Engineer: The target is UPF0201 protein AKJ45_00070 from candidate division MSBL1, possibly just one domain of it: MRIEVRAKVHHTEDPDKIKDVIRKIFPNMNIGLEEDSVMGRNSSLDSLEQLKNKLRLQAIRDSARSVMLEGRKNNSLSFMLNRQAATVGKISFSNGETALGPIIVTIESENLDRVVDYLAPSTRGK

The starting nanobody, numbered sequentially along its chain, is: QVQLVESGGGLVQAGGSLRLSCAASGFTFKVWRMEWYRQAPGKEREGVAKIYLIGHGTRYADSVKGRFTISRDNAKNTVYLQMNSLKPEDTAVYYCNVRTQDYDFVEDQYWGQGTQVTVSA

This is the structural model for those sequences.
Amino acid sequence: MRIEVRAKVHHTEDPDKIKDVIRKIFPNMNIGLEEDSVMGRNSSLDSLEQLKNKLRLQAIRDSARSVMLEGRKNNSLSFMLNRQAATVGKISFSNGETALGPIIVTIESENLDRVVDYLAPSTRGK
Amino acid sequence: QVQLVESGGGLVQAGGSLRLSCAASGFTFKVWRMEWYRQAPGKEREGVAKIYLIGHGTRYADSVKGRFTISRDNAKNTVYLQMNSLKPEDTAVYYCNVRTQDYDFVEDQYWGQGTQVTVSA
Repeated sequence: MRIEVRAKVHHTEDPDKIKDVIRKIFPNMNIGLEEDSVMGRNSSLDSLEQLKNKLRLQAIRDSARSVMLEGRKNNSLSFMLNRQAATVGKISFSNGETALGPIIVTIESENLDRVVDYLAPSTRGK
Repeated sequence: QVQLVESGGGLVQAGGSLRLSCAASGFTFKVWRMEWYRQAPGKEREGVAKIYLIGHGTRYADSVKGRFTISRDNAKNTVYLQMNSLKPEDTAVYYCNVRTQDYDFVEDQYWGQGTQVTVSA
């Protein structure tokens, strides 16, 4: 299992502030700088625990599930988070059309359904 | 062995200039950020200037913006701090700081021993 989080750093931005924004959603992720981007990496579902909790507390698990299922391709799923919402620790899914661009989350797994069920369990069957 | 050697400090009159150097050697991981800090007597250590290796430029404390310039010579693994229009409040020990990251983005940092800058009225 491989988890990556990425946000492009524009030349007017402070990379350390973008690291701090990502840490609000992914507090246990190692975050570094690579090319034009701030990058986070981890191999454990434990790194996604805060995201899971925020989806539950914000009552957006059904919409998040739809976004994640639509983001699947082969053994990978991806989705985009709004960076401005993330600055205050809130989850808002993005279509990538914001001026500074999104936070891109990519998860590679042999069992993507397990990952989606972990993050955003279906409320319909219970 | 990781080594950071600062130089270029000294005594200067207000309005004068100094250029600090920090020569870095012995690193086995990628250096991604270099910084200058300073500590005046009885004060906390504060960030002065930083430079990123991957083209995201430089950042400065408000108190030195427009007067100080950080730069790097990649061939020499050396960071410079050009200090112009010096004021007595710039009097401090100046420290070089280097941040590394490994393949998994685990960070480490290293400090130099410091160089004294004294600005007389």

Analyst: Every structure and every effect on binding here is computed by a predictive model, not measured.

Engineer: What does Y52H do, in the nanobody's CDR2?

Analyst: It comes out behind in the prediction. Neither the starting design nor the variant docks convincingly, so no contact can explain the difference.

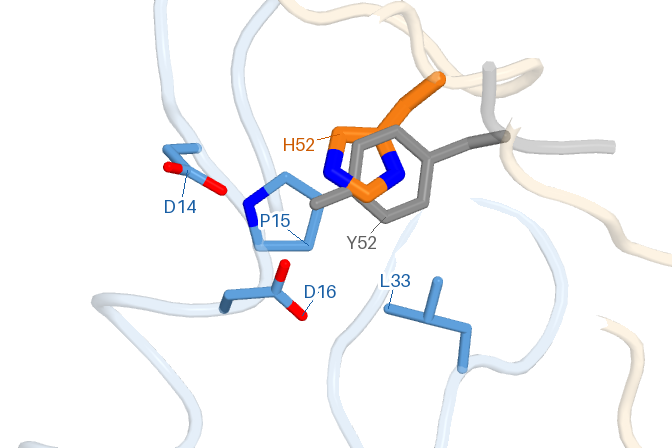
Y52H near target Asp14, Pro15, Asp16 and Leu33, with the old side chain gray, the new one orange and target residues blue. Dashes in these pictures mark polar contacts in a single prediction; some don't hold up in repeat predictions, and the text doesn't count them.

Engineer: And Q101L, in CDR3?

Analyst: That is predicted to be deleterious. Leucine gives up glutamine's hydrogen-bonding amide, but without a reliable pose I can't say whether that matters.

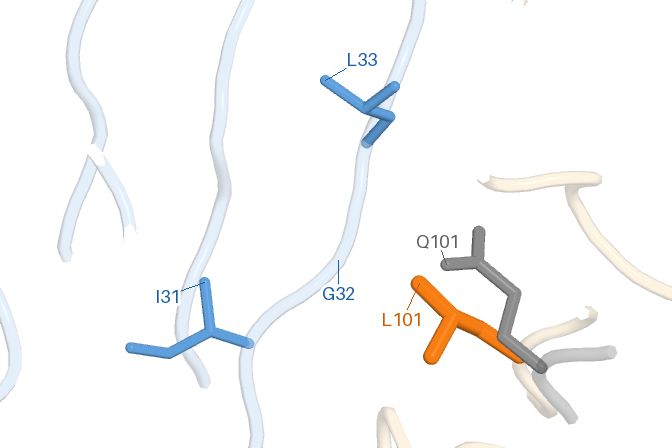
Q101L beside target Ile31, Gly32 and Leu33.

Engineer: What about K50Y+Y52F+F105L, spanning both loops?

Analyst: The combination falls behind in the prediction. The binding mode is still unresolved, and no single swap can be blamed. The starting design remains the parent.

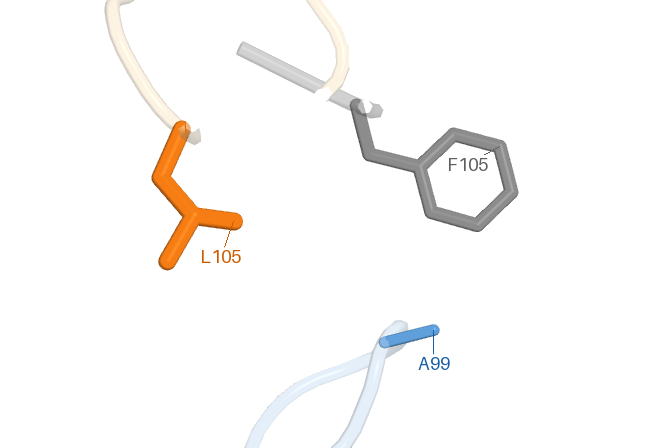
F105L near target Ala99, with the old binder laid onto the new pose.

Engineer: Suppose we make K50R alone, in CDR2.

Analyst: It comes out ahead in the prediction and becomes the parent. With lysine there was no dependable pose; now there is one, with Arg50 forming a salt bridge to Asp16 on a target helix. Both residues are positive, so the gain probably reflects arginine's longer reach and its flat guanidinium group, which pairs well with a carboxylate.

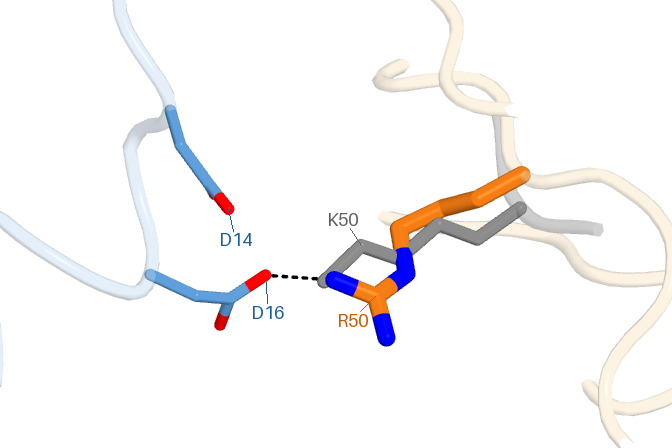
K50R with target Asp14 and Asp16.

Engineer: How does Y52W+I54P+Q101S fare on that parent?

Analyst: It is predicted to be strongly deleterious, and the pose becomes uncertain. In the parent, Tyr52 hydrogen-bonds to target Asp14 and Asp16 and rests against Pro15. Ile54 lies against target Leu33 and Glu34, and Gln101 hydrogen-bonds to the Leu33 backbone. Losing the hydroxyl, constraining the loop with proline or shortening the glutamine could each contribute.

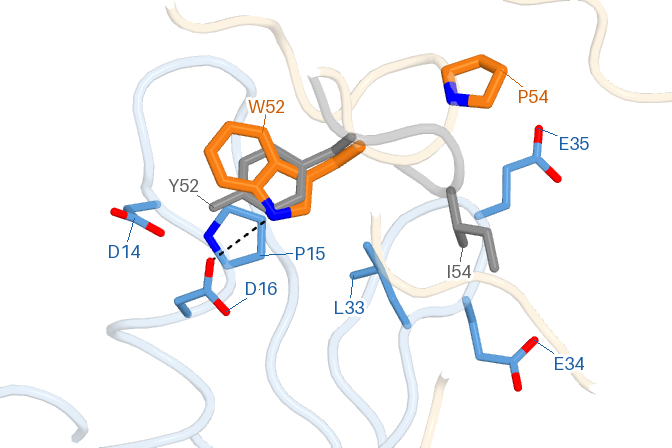
Y52W and I54P among target Asp14, Pro15, Asp16, Leu33 and Glu34.

Engineer: What happens with Q101Y+F105E+E107D, all in CDR3?

Analyst: The prediction puts it far behind, with no trustworthy docking. Besides changing Gln101, it removes Phe105, which covers the target strands at Asn30 to Gly32 and Met39 to Arg41, and shortens Glu107, the salt-bridge partner of target Lys19. A carboxylate seems a poor substitute for that ring, though this round doesn't isolate it.

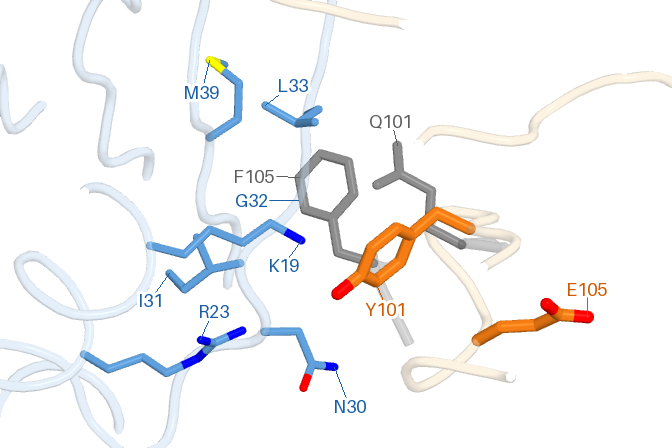
F105E and Q101Y near target Lys19, Asn30, Leu33 and Met39, with the variant laid onto the earlier design's pose.

Engineer: And G55R+D104G+E107I?

Analyst: Those swaps are predicted to be highly deleterious, again leaving the pose unsettled. The parent's Gly55 makes a backbone-to-backbone hydrogen bond with target Glu35, and its Asp104 has a backbone hydrogen bond to target Asn30. Arginine may crowd the first site and glycine loosen the second, while isoleucine cannot pair with the charge on target Lys19.

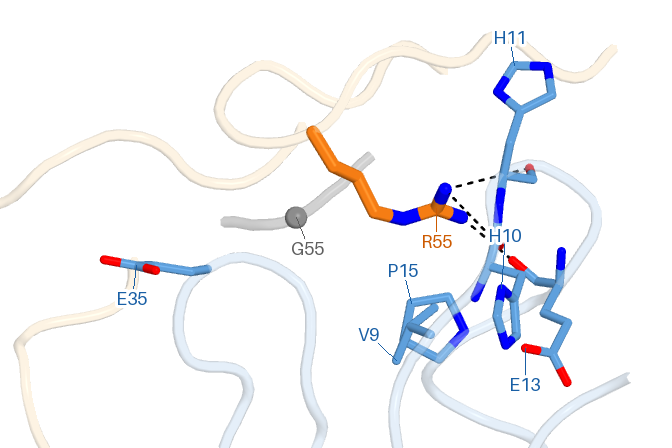
G55R near target Val9, His10, His11, Glu13 and Glu35.

Engineer: What does R50Y do by itself?

Analyst: It lands far behind in the prediction, and the model no longer places the nanobody reliably. Tyrosine cannot make the salt bridge to target Asp16, which suggests that this pairing anchors the pose.

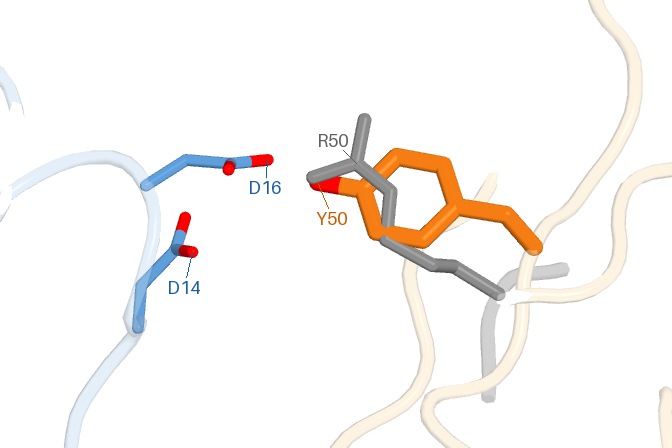
R50Y with target Asp14 and Asp16.

Engineer: How about R50H+Y52L+I54L?

Analyst: That is predicted to be strongly deleterious, with no clear binding mode. Histidine is shorter than arginine and mostly neutral, and Leu52 cannot hydrogen-bond to the target's aspartates. Those losses plausibly outweigh the reshaping at binder position 54, but I can't separate them.

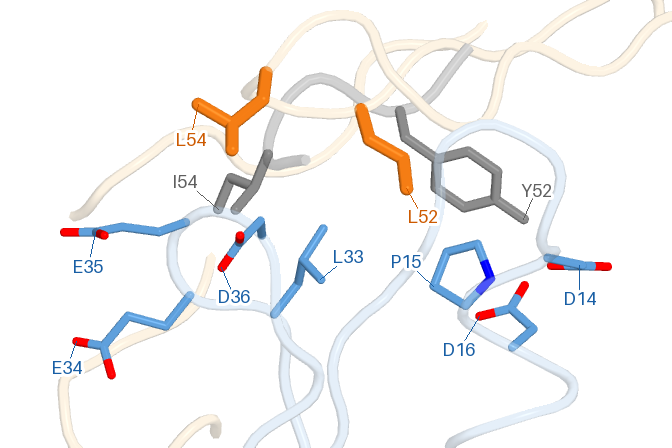
Y52L and I54L near target Asp14, Pro15, Asp16, Leu33 and Glu34.

Engineer: And R50M+Y52W+F105M?

Analyst: It trails far behind in the prediction and loses the defined pose. Methionine offers neither a charge for target Asp16 nor a flat ring for the strands, and tryptophan lacks tyrosine's hydroxyl. The K50R design is still the parent.

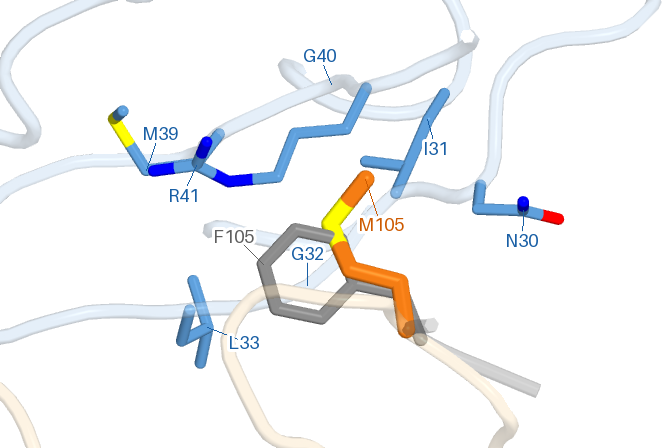
F105M over target Asn30 to Leu33 and Met39 to Arg41.

Engineer: What is the effect of I54V?

Analyst: It is predicted to be deleterious, although the pose survives. Valine still touches target Leu33 but trades Glu34 for Glu35, and binder His56 loses contact with target His11. With one carbon fewer, valine probably fills this spot less well.

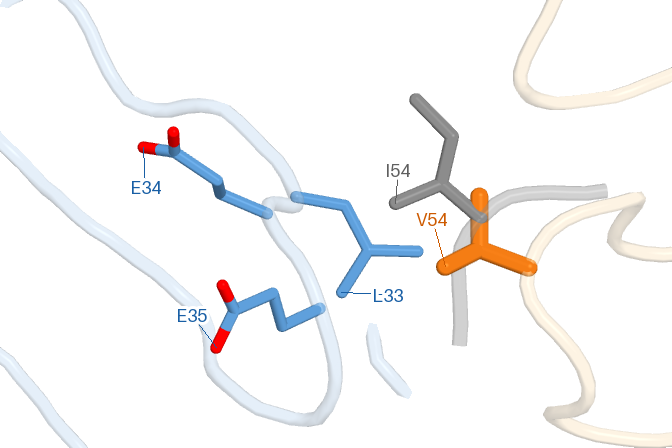
I54V against target Leu33, Glu34 and Glu35.

Engineer: What about L53I+D104E+F105Y?

Analyst: It moves ahead in the prediction and becomes the parent. Tyr105 keeps most of phenylalanine's footprint on the strands and adds packing and a hydrogen bond with target Glu34. Binder position 53 has no consistent contact before or after, and Glu104 keeps the backbone bond to target Asn30. The new hydroxyl is the likeliest contributor, but the swaps came together. Binder His56 loses its touch on target His11 here too, so that contact looks dispensable.

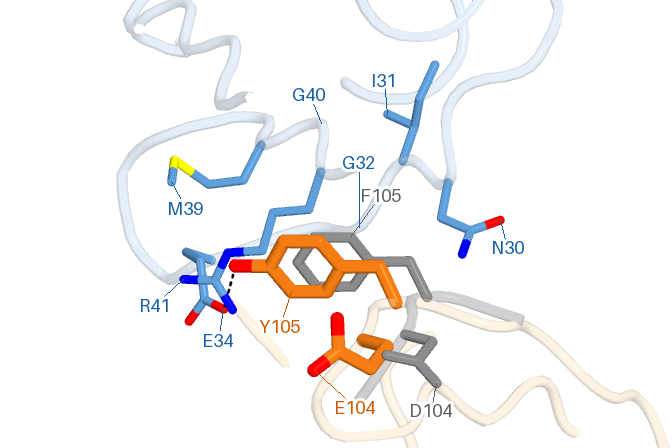
F105Y and D104E with target Asn30, Gly32, Glu34, Met39 and Arg41.

Engineer: And F29S, in CDR1?

Analyst: It is predicted to be beneficial, so it is carried forward. Neither residue makes lasting contact with the target, so the contacts don't explain the gain. An indirect effect on the loop's shape is possible.

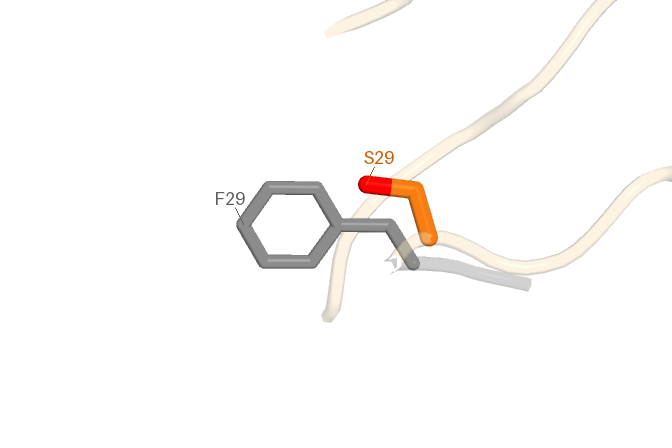
F29S, with no target residue close enough to be drawn.

Engineer: What if Y105F takes the hydroxyl off again?

Analyst: That comes out behind in the prediction. The ring covers the same target residues, but the hydrogen bond to target Glu34 disappears, as does the backbone bond between binder Tyr103 and target Arg41. This single swap supports the idea that the hydroxyl itself helps.

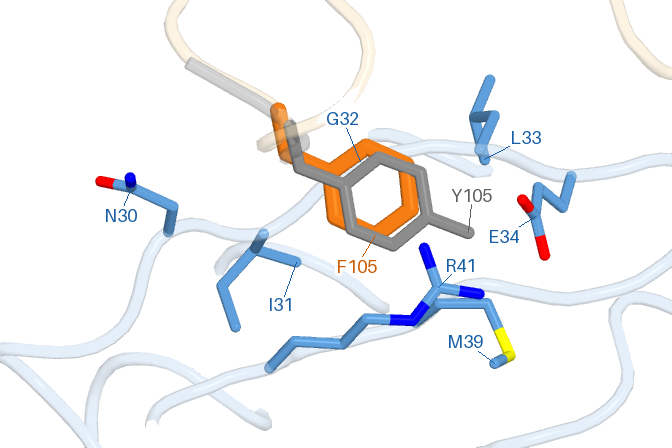
Y105F over target Asn30 to Glu34, Met39 and Arg41.

Engineer: How does G55Y do, in CDR2?

Analyst: It is predicted to be strongly deleterious. The parent's Gly55 only grazes target Glu35, whereas tyrosine lies against target Val9, Pro15 and Leu33 and hydrogen-bonds to the backbone of His10 and His11. Meanwhile binder Ile54 leaves Leu33 and picks up Glu35, and binder Tyr52 gains Leu33. The added contacts seem to come at the cost of how the loop sits.

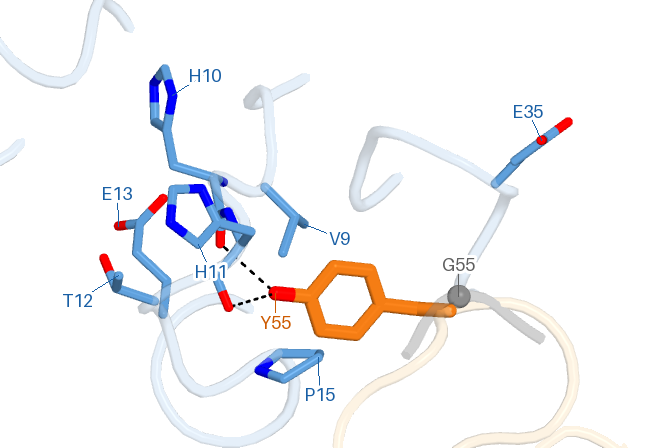
G55Y near target Val9, His10, His11, Pro15 and Glu35.

Engineer: And Y52M+G55K+Y103Q?

Analyst: The prediction places it far behind. Met52 touches target Pro15 and Leu33 but has none of tyrosine's hydrogen bonds to Asp14 and Asp16, a plausible cause. Lys55 merely brushes target Glu35, and Gln103 keeps the backbone bond to target Arg41. Elsewhere, binder Trp32 comes off target Asp16 and Lys19, and a new salt bridge from binder Lys30 to target Glu34 is not enough to compensate.

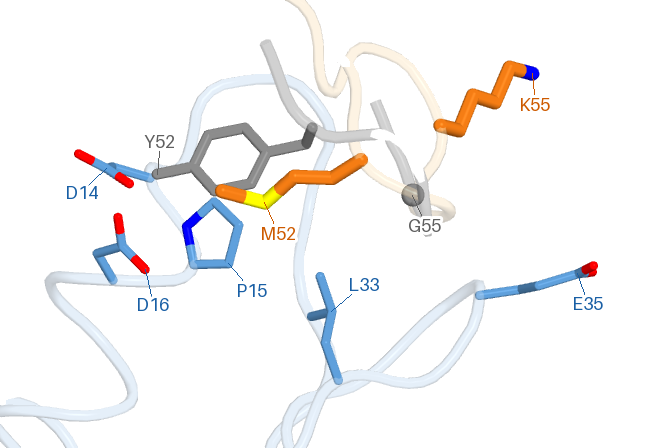
Y52M and G55K near target Asp14, Pro15, Asp16, Leu33 and Glu35.

Engineer: What about Y52W+I54L+Y105F?

Analyst: It is predicted to be highly deleterious, with no credible pose. It removes the hydroxyls serving target Asp14, Asp16 and Glu34, and reshapes the side chain on target Leu33. Y105F alone cost less and kept the pose, so the CDR2 swaps probably add to the damage.

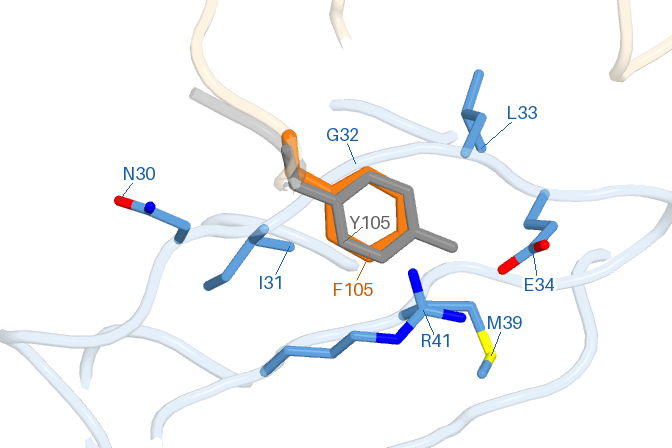
Y105F near target Asn30 to Glu34, Met39 and Arg41.

Engineer: And G55N?

Analyst: It comes out behind in the prediction, and the pose shifts. Asparagine touches target Val9 and His11 and hydrogen-bonds to the backbone of His10, His11 and Glu13. Binder Ile54 moves off target Glu34 toward Val9, Asp36 and Ser37, while binder Arg59 and Tyr103 lose their bonds with target Glu13 and Arg41. Glycine may suit this position because it leaves the neighboring contacts undisturbed.

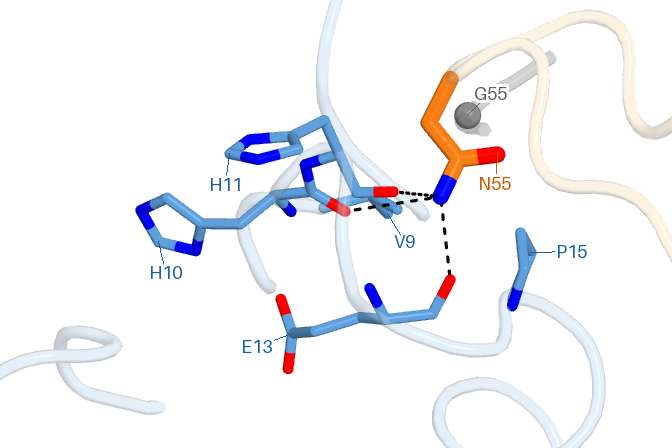
G55N near target Val9, His10, His11 and Glu13, with the old binder laid onto the new pose.

Engineer: Which design is best overall?

Analyst: The one carrying F29S+K50R+L53I+D104E+F105Y. It is far ahead of the start in the prediction, though its modelled interface is only moderately certain.

Its sequence is: QVQLVESGGGLVQAGGSLRLSCAASGFTSKVWRMEWYRQAPGKEREGVARIYIIGHGTRYADSVKGRFTISRDNAKNTVYLQMNSLKPEDTAVYYCNVRTQDYEYVEDQYWGQGTQVTVSA

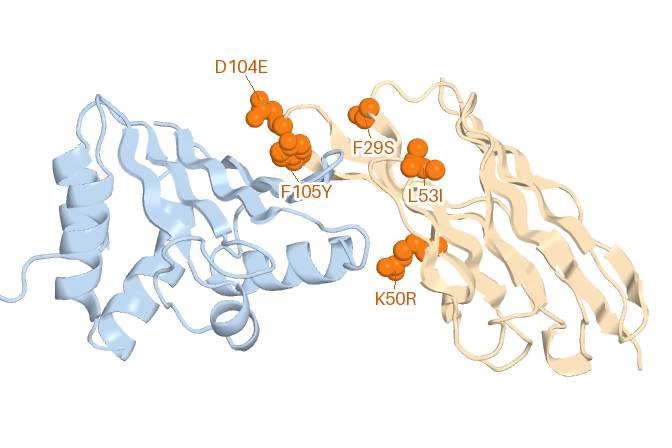
The final complex, with the target pale blue, the binder pale orange and side chains that differ from the start as orange spheres.

Engineer: So what does this target want from a binder?

Analyst: The predictions favor positive charges and hydrogen-bond donors around the target's Asp14 and Asp16. Binder Arg50 and Arg33 pair with Asp16, Arg59 pairs with Asp14, and Tyr52 hydrogen-bonds to both. Nearby, binder Trp32 packs against the helix and Glu107 pairs with target Lys19.

On the target's strands, they favor tyrosine at binder position 105, with its ring across the surface and its hydroxyl on Glu34. Binder Ile54 and Gln101 engage target Leu33, and positions 103 and 104 make backbone hydrogen bonds. Serine beats phenylalanine at binder position 29, for reasons the contacts don't show. Support is firmest for Arg50, Ile54, Gly55, Tyr105 and Ser29, each compared by single swaps in a docked design; Trp32, Arg33 and Arg59 were never varied.

The predictions disfavor replacing binder Arg50 or Tyr52, shrinking Ile54, dropping the Tyr105 hydroxyl, or adding a side chain at Gly55, even one that makes new contacts.